A helical minibinder against an NAD(P)(+)--arginine ADP-ribosyltransferase

The target, an NAD(P)(+)--arginine ADP-ribosyltransferase from Passeriformes: MNHALGSTLALLAMTVATADIKVVPLDMAHNSFDDQYLNCGPAMTAALPALKHSDFQKNPLFAQTWAKATAKWQKRGSYSSFLTKDQAIALMVYTMNDVYNSFNKAVHEAGRSCQEYRYNFHFKTLHFLLTQALQKLRCPNKCLDMFRGVRNTQFNVKFGDNVRLNQFTSSSLNKMVAKHYGTDTMFEVHTCHGEHIEKFSFNQSEKEVLIPPFETFEVTKVTREGKKVQIVLRSTGNSSNYNCECSSSPAASSSPGGEIPEIPGKIPGAAPPVQQLSPGERRGGEWGT

The starting design, a minibinder of 93 residues: GSGGGITREEFDKKFEEFLESVRKDIEKKSFSEQLEEFFEFIFEYLLGENPTDEEKKLFDKVFDEFVDLYVELVKDDPELWFRFVKDLAELSS

Predicted structure:
């Protein structure tokens, strides 16, 4: 037994230190990896065995969590219809505590450059599969009103700002459930790209909606009451800074004789960000032929 | 039906024997092989066609224990870890 009195005082000091509310910006999250894979879904699907092996090798927490989800999903047995086994397992993995935090932190960093994605992002499998799952679950013209509570964090934002959530974001249809996760910031979100995932969650007792990082919002209300903030967001569409160019890296590409020429450059179906004009075709690389 | 009518104490003893077999066979059997044996064990001793909520909760607990043990046994051995990762990448396909 260490110093019981000293341990109590240290805990009190940590409690006081953690009582401070962190203030962070809420903005367009330009460093968040937001690829929608609009024109490279088949190529990414073909690469899944290699992506899984690389991710699991470099990310033991992800590998362990995937193993748990795989067997639990296999025992649960029945899933409706639209999703592949891998996509369903990915949704379950996302809802599991330790991976959720590690994944979201990694997503915040991977969008800094394709080099960060290629060499330092070891959740490529999860990001791709979650994105595909949400696309398959999507019901056009359906929007949902959701709630998310956050403790120990206030988001610096003003009425009229355009923002994105900087990660895949889990939220609840039930405001009281959202309050359980904290009330220092309360989000009310009108999402048109968020999808119900409770059928796939590890603990099926929660009504859960997953919102993708590429959905865009306008801030329609900000209320401050002491140290508490309420933020209301309304969907305005979607925006991505990436579309397939990072998954086609010459360093990661070793596919001989595929549909894509070995010449670095434009990948068939690589599109400009949805909010921007295409920069046009690139003739990348030193071989130019 | 039910999980075969054994007591919880009998189940716990059989599960400890199963975990000991996982330890003994860690070098000889892949994760896929031991996972198949785990499900055979579960269907023999715990889960029938219509499991109760209590049986489902016990399954979740013992499954977590099995996976945690397997990972613990292989995580520090590069060859066993590589085999585990390769097997896992192929298992859900």
């Amino acid at each position: 037994m260490n110093h019981a009195l000293g341990s109590t005082l240290a805990l009190l000091a940590m409690t006081v230190a953690t009582a401070d509310i962190k203030v962070v910006p809420l903005d367009m999250a330009h460093n968040s990896f937001d690829d929608q894979y609009l024109n490279c879904g088949p190529a990414m699907t073909a690469a899944l065995p290699a992506l899984k092996h690389s991710d699991f090798q470099k990310n033991p927490l992800f590998a362990q969590t995937w193993a748990k989800a795989t067997a639990k999903w296999q025992k649960r047995g029945s899933y409706s219809s639209f999703l592949t086994k891998d996509q369903a397992i990915a949704l379950m993995v996302y809802t599991m505590n330790d991976v959720y935090n590690s994944f979201n932190k990694a997503v915040h960093e991977a969008g800094r450059s394709c080099q960060e994605y290629r060499y330092n992002f070891h959740f490529k499998t999860l990001h791709f599969l979650l994105t595909q799952a949400l696309q398959k679950l999507r019901c056009p013209n359906k929007c949902l009103d959701m709630f998310r509570g956050v403790r120990n964090t206030q988001f610096n934002v003003k009425f009229g700002d355009n923002v994105r959530l900087n990660q895949f974001t889990s939220s609840s249809l039930n405001k009281m459930v959202a309050k359980h996760y904290g009330t220092d910031t309360m989000f009310e979100v009108h999402t048109c790209h968020g999808e119900h995932i409770e059928k796939f969650s590890f603990n099926q007792s929660e009504k859960e909606v997953l919102i993708p990082p590429f959905e865009t919002f306008e801030v329609t209300k900000v209320t401050r009451e002491g140290k508490k903030v309420q933020i209301v967001l309304r969907s305005t569409g979607n925006s991505s800074n990436y579309n397939c160019e990072c998954s086609s890296s010459p360093a990661a590409s070793s596919s001989p004789g595929g549909e894509i020429p070995e010449i670095p450059g434009k990948i068939p179906g690589a599109a400009p960000p949805v909010q921007q004009l295409s920069p046009g075709e690139r003739r990348g690389g030193e071989w130019g032929t | 039906g039910s999980g075969g009518g054994i007591t919880r104490e009998e189940f716990d003893k059989k599960f400890e024997e199963f975990l000991e077999s996982v330890r003994k066979d860690i070098e000889k059997k892949s994760f896929s092989e031991q996972l198949e044996e785990f499900f055979e064990f579960i269907f023999e001793y715990l889960l029938g066609e219509n499991p109760t909520d209590e049986e489902k909760k016990l399954f979740d607990k013992v499954f977590d224990e099995f996976v945690d043990l397997y990972v613990e046994l292989v995580k520090d051995d590069p060859e066993l870890w590589f085999r585990f990762v390769k097997d896992l990448a192929e298992l859900s396909s």

The site is mostly helical. The target's Ala63, Ala67 and Ala71 offer a nonpolar surface alongside Phe56 and Trp66. Around them lie the polar His53, Gln57 and Gln64 and the positively charged Lys52, Lys68, Lys72 and Lys75. The binder meets this surface with its second, third and fourth helices.

All structures and binding effects described here are computed, not measured. Each mutant is made from, and compared with, the incumbent, meaning the best design up to that point.

Asp68Asn, in the binder's third helix, is disfavored by the calculation. The aspartate forms a hydrogen bond with target Gln64 and a salt bridge with target Lys68. Asparagine hydrogen-bonds to both but carries no charge, and elsewhere binder Phe43 loses its packing against target Lys75. Since the side chains are similar in size, the missing charge is the likely cause. The starting design remains the incumbent.

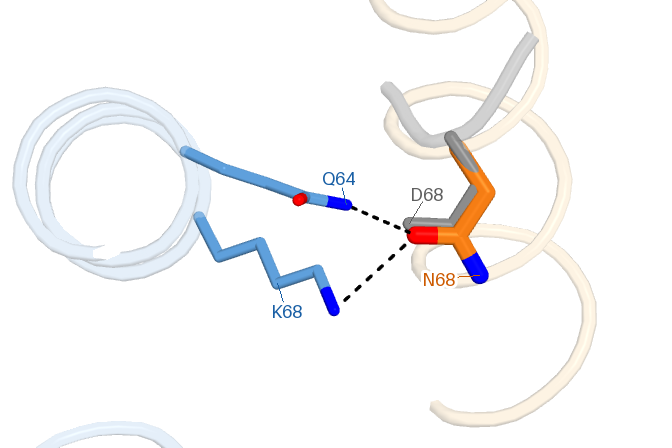
Asp68Asn beside target Gln64 and Lys68, with the old side chain in gray, the new one in orange and target residues in blue. Here and below, any dashes link polar atoms that lie close in one sampled model; the text goes by what most predictions agree on, which may be fewer bonds.

Leu47Tyr, in the loop after the second helix, is predicted to diminish binding greatly. The leucine only grazes target Lys75, yet the tyrosine mutant cannot be placed reliably on the target. A larger, more polar side chain may disturb the loop, but the original contact is too slight to explain the result.

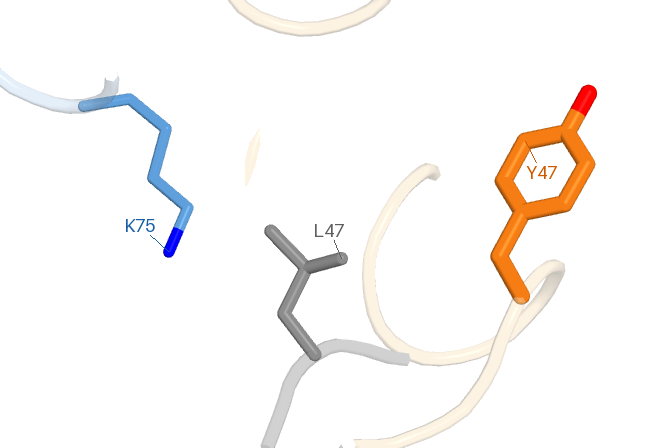
Leu47Tyr near target Lys75, with the mutant laid onto the earlier design's pose.

The calculation strongly disfavors Phe31Leu, in the second helix. The phenylalanine ring rests on target Ala67, and with leucine no dependable model of the complex emerges. Alanine projects very little from a helix, so its partner may need the reach and broad face of a ring.

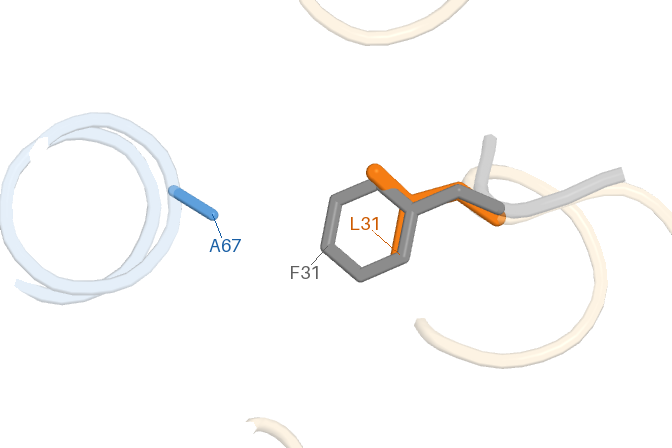
Phe31Leu with target Ala67.

Phe82Glu, in the fourth helix, is predicted to boost binding. Phenylalanine simply lies against target His53, whereas glutamate keeps that contact and adds hydrogen bonds to target His53 and Gln57. This polar edge of the site appears to suit a side chain that can accept hydrogen bonds. The mutant becomes the incumbent.

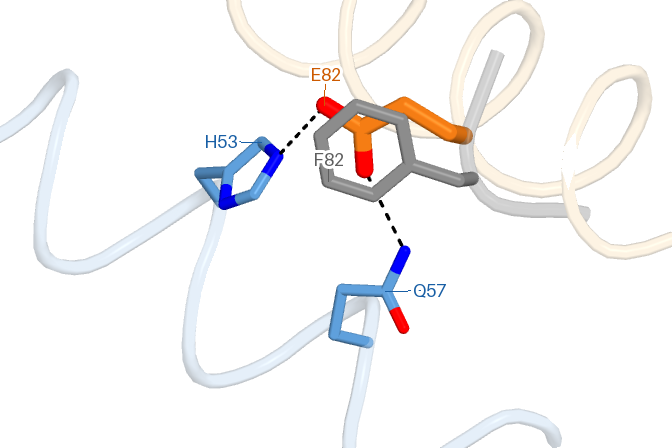
Phe82Glu with target His53 and Gln57.

Val67Glu, in the third helix, is heavily disfavored. Valine sits against target Lys68, and the mutant has no trustworthy bound arrangement. A glutamate near a lysine might seem attractive, but much of a lysine side chain is hydrocarbon. The substitution plausibly forces a charge into a sheltered spot where losing its surrounding water is costly.

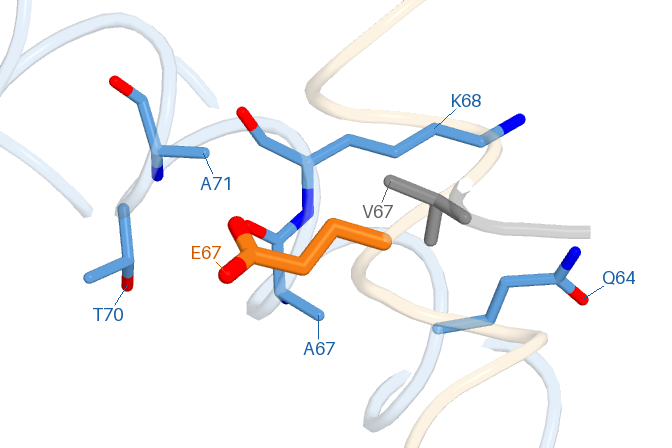
Val67Glu laid onto the earlier design's pose, among target Gln64, Ala67, Lys68, Thr70 and Ala71.

Phe43Trp, in the second helix, leaves predicted binding essentially unchanged. In the incumbent, phenylalanine makes only glancing contact with target Lys75, and tryptophan finds no consistent partner. The larger ring seems to have little to gain or lose here, and it is not kept.

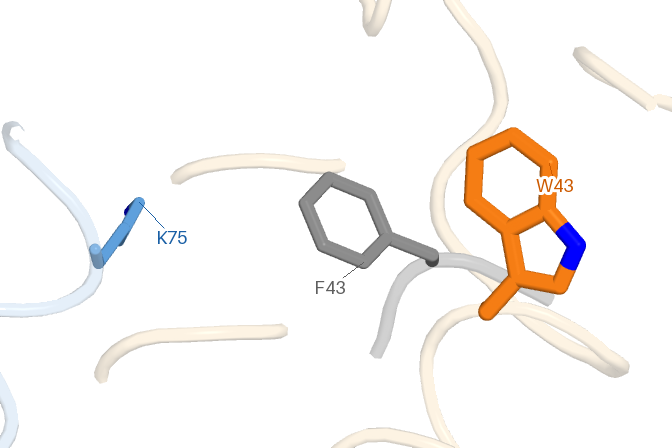
Phe43Trp with target Lys75.

Phe31Leu, now made in the design carrying Glu82, is disfavored by the calculation. This time the complex can be modelled, and leucine fails to hold the ring's contact with target Ala67. Binder Leu35, Trp81 and Phe84 also lose their contacts with target Ala71, Ala63 and Ala67, respectively. Both tests suggest that Phe31 helps seat a wider group of nonpolar side chains on the alanine surface.

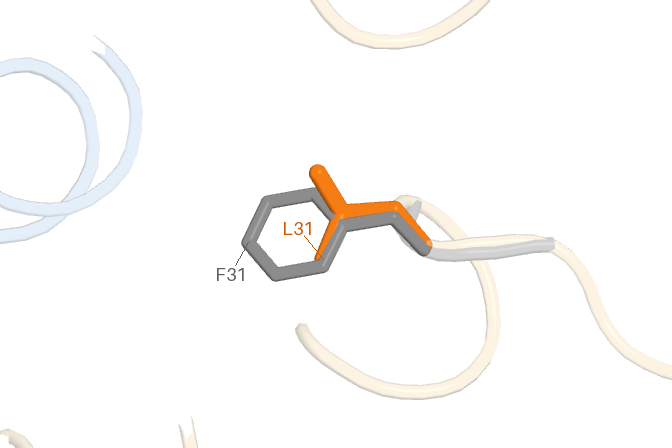
Phe31Leu with the old binder laid onto the new pose and no target residue close enough to draw.

The calculation favors Phe43Asp. Where the ring merely brushes target Lys75, aspartate forms a salt bridge with it. Binder Phe39 also gains contact with target Gln74, and binder Phe63 with target Lys72. The benefit may come from the charge pair, from closer packing once the ring is gone, or from both. Asp43 joins Glu82 in the incumbent.

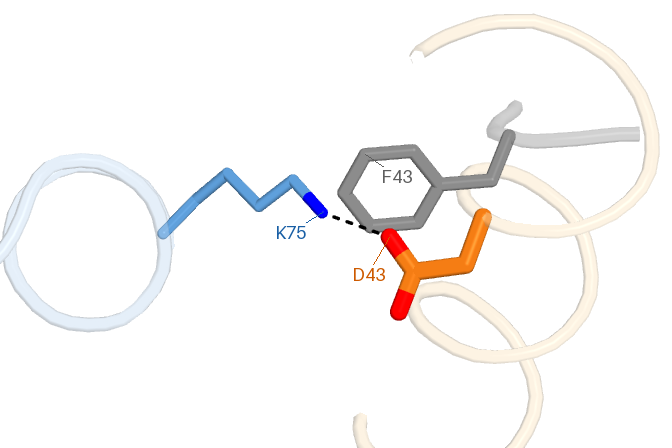
Phe43Asp with target Lys75.

Glu82Lys is predicted to diminish binding. The incumbent's glutamate hydrogen-bonds to target His53, while lysine loses that bond and scarcely reaches target Gln57. A charged lysine cannot accept hydrogen bonds, and it brings positive charge to a site already rich in it. Like the comparison with phenylalanine, this points to a preference for an acceptor, and Glu82 stays.

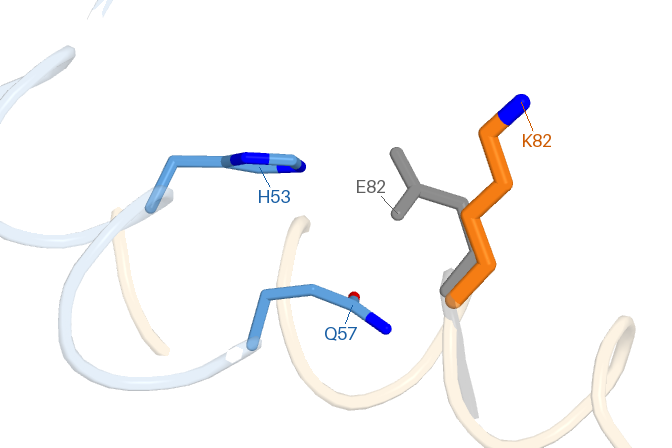
Glu82Lys with target His53 and Gln57.

With Val85Met, in the fourth helix, predicted binding diminishes sharply. Valine nestles among target His53, Phe56 and Gln57, but the methionine mutant yields no convincing placement. A space that fits a short, branched side chain probably has no room for a longer one, even though both are nonpolar.

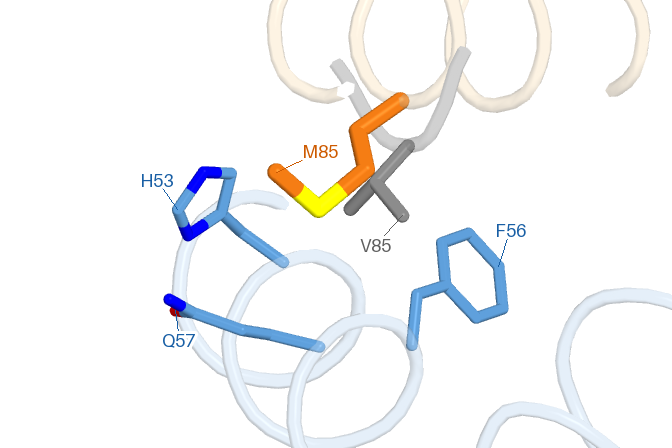
Val85Met with target His53, Phe56 and Gln57.

Phe63Val, in the third helix, is strongly favored by the calculation. Phenylalanine touches target Lys68, Ala71, Lys72 and Phe202, and valine retains all but Phe202. Nearby, binder Asp60 switches its salt bridge from target Lys72 to Arg76, while binder Phe59 and Asp64 gain contacts with target Lys72 and Lys68, respectively. Binder Leu35 gives up target Ala71, and binder Val85 gives up target His53. Such scattered changes suggest that the smaller side chain lets the binder settle into a better overall fit. Val63 is carried forward with Asp43 and Glu82.

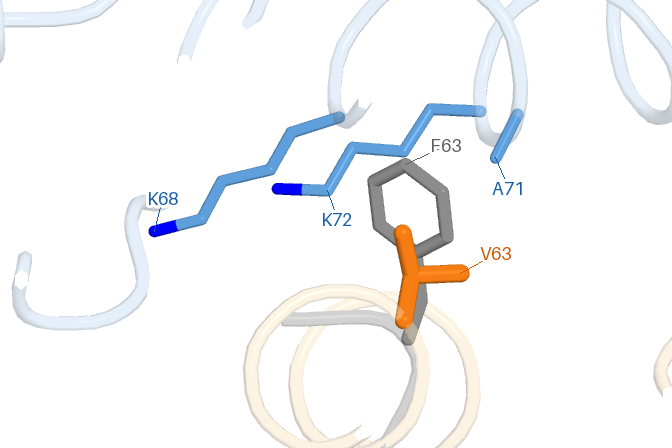
Phe63Val with target Lys68, Ala71 and Lys72, the old binder laid onto the new pose.

Phe84Met, in the fourth helix, is neither favored nor disfavored. Methionine meets target Ala67 more lightly than the ring does, while binder Val85 regains contact with target His53. These small changes may offset each other, and the incumbent keeps Phe84.

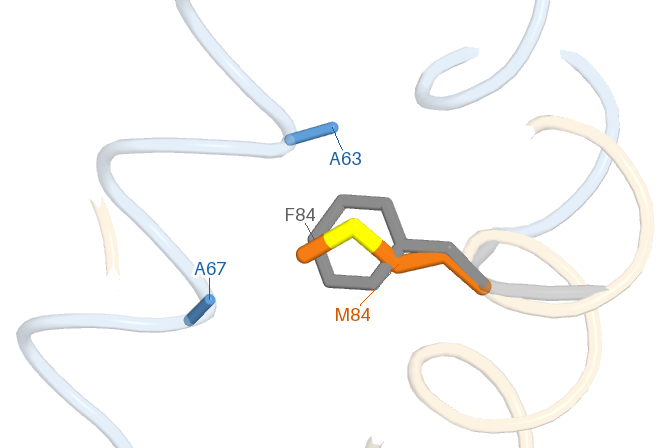
Phe84Met with target Ala63 and Ala67.

Lys75Arg, in the binder's third helix, makes no appreciable difference to predicted binding. Neither side chain engages the target persistently, although binder Trp81 gains a hydrogen bond to target Gln57. The result is reasonable for an exchange that preserves charge outside the main contact surface, and the lysine is retained.

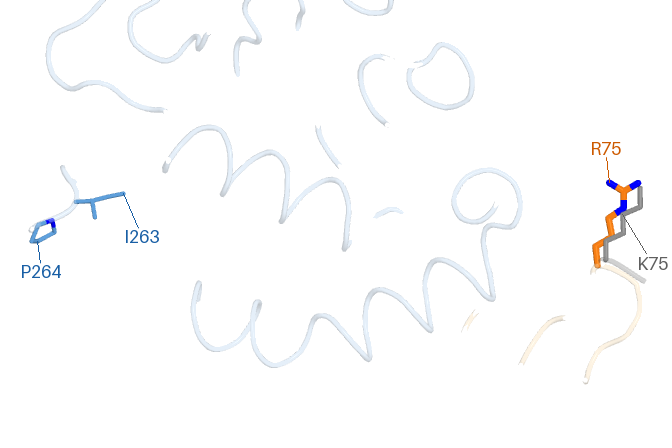
The binder substitution Lys75Arg with target Ile263 and Pro264.

The calculation is indifferent to Asp43Leu. The salt bridge with target Lys75 disappears, and leucine only skims that residue. The bridge is therefore apparently dispensable once Val63 is present. The earlier gain at this position may owe something to removing the aromatic ring, or the charge may matter less in the adjusted fit. Asp43 remains in place.

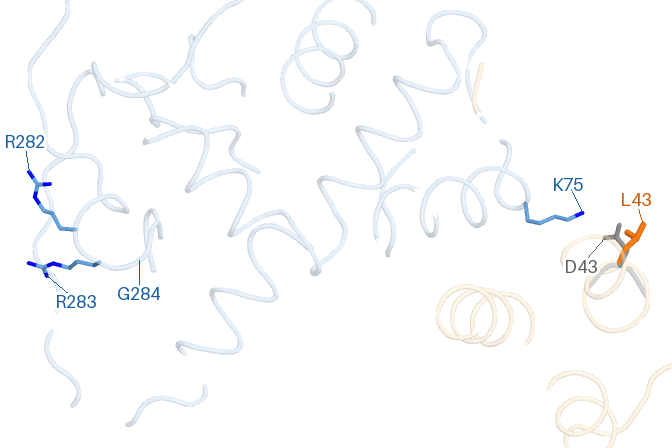
Asp43Leu with target Lys75, Arg282, Arg283 and Gly284.

Predicted binding holds about level with Phe59Val, in the third helix. The ring lies against target Lys72, Lys75 and Trp287, whereas valine keeps only Lys75. Elsewhere, binder Trp81 picks up a hydrogen bond to target Gln57. The ring's extra contacts either contribute little or are compensated, and the substitution is not adopted.

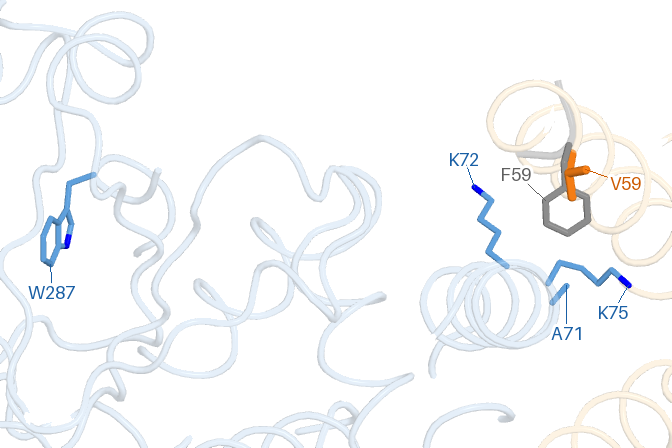
Phe59Val with target Ala71, Lys72, Lys75 and Trp287.

Lys86Phe, in the fourth helix, is predicted neither to boost nor to diminish binding. Lysine is at the limit of contact with target His53, and phenylalanine settles against it. Added nonpolar contact at this polar edge seems to be worth little, so the incumbent stands.

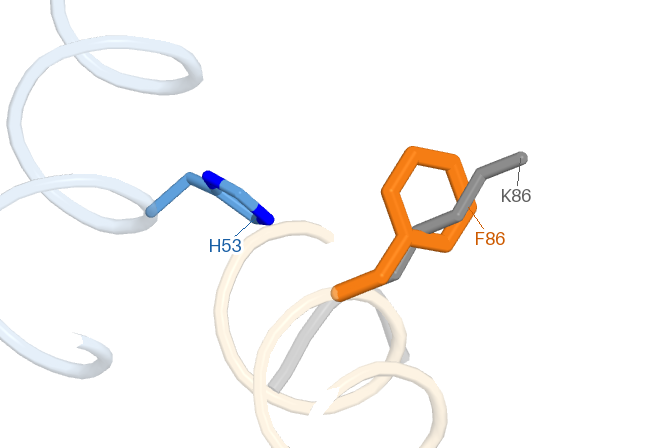
Lys86Phe with target His53.

The best design overall is Phe43Asp+Phe63Val+Phe82Glu. The calculation favors it over the starting design by a wide margin and models its interface with confidence.

Its sequence: GSGGGITREEFDKKFEEFLESVRKDIEKKSFSEQLEEFFEFIDEYLLGENPTDEEKKLFDKVVDEFVDLYVELVKDDPELWERFVKDLAELSS

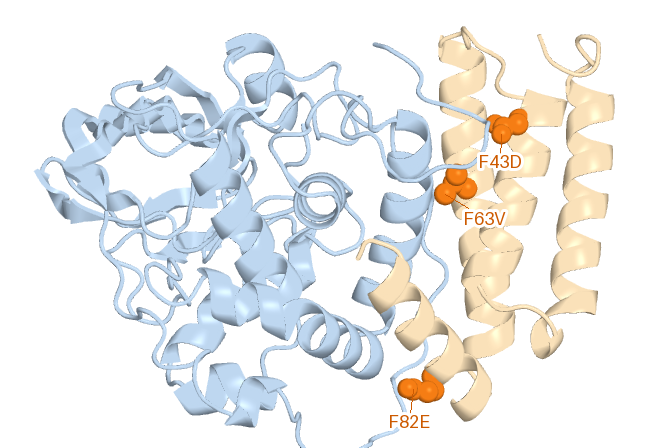
The whole final complex, with the target in pale blue, the binder in pale orange and the side chains that differ from the start as orange spheres.

The predictions favor a binder that covers the target's alanine surface and Phe56 with nonpolar side chains of well-matched size. Binder position 31 does better with phenylalanine than leucine against target Ala67, while compact valines suit positions 63, 67 and 85. Binder Phe39, Trp81 and Leu88 complete this face in the model, and Ala89 and Ser92 hydrogen-bond to target Lys52, although no mutant tests these positions.

Around that center, the predictions favor acidic side chains with specific partners: binder Asp68 for target Gln64 and Lys68, and binder Glu82 for target His53 and Gln57. At position 43, facing target Lys75, aspartate is preferred to phenylalanine, though leucine serves about as well in the final background. Binder positions 59, 75, 84 and 86 tolerate the substitutions tried, without gain. The changes to avoid, by these predictions, are added bulk at 47, 63 or 85, a shorter side chain at 31, an acid in place of Val67, and loss of the acid at 68 or 82.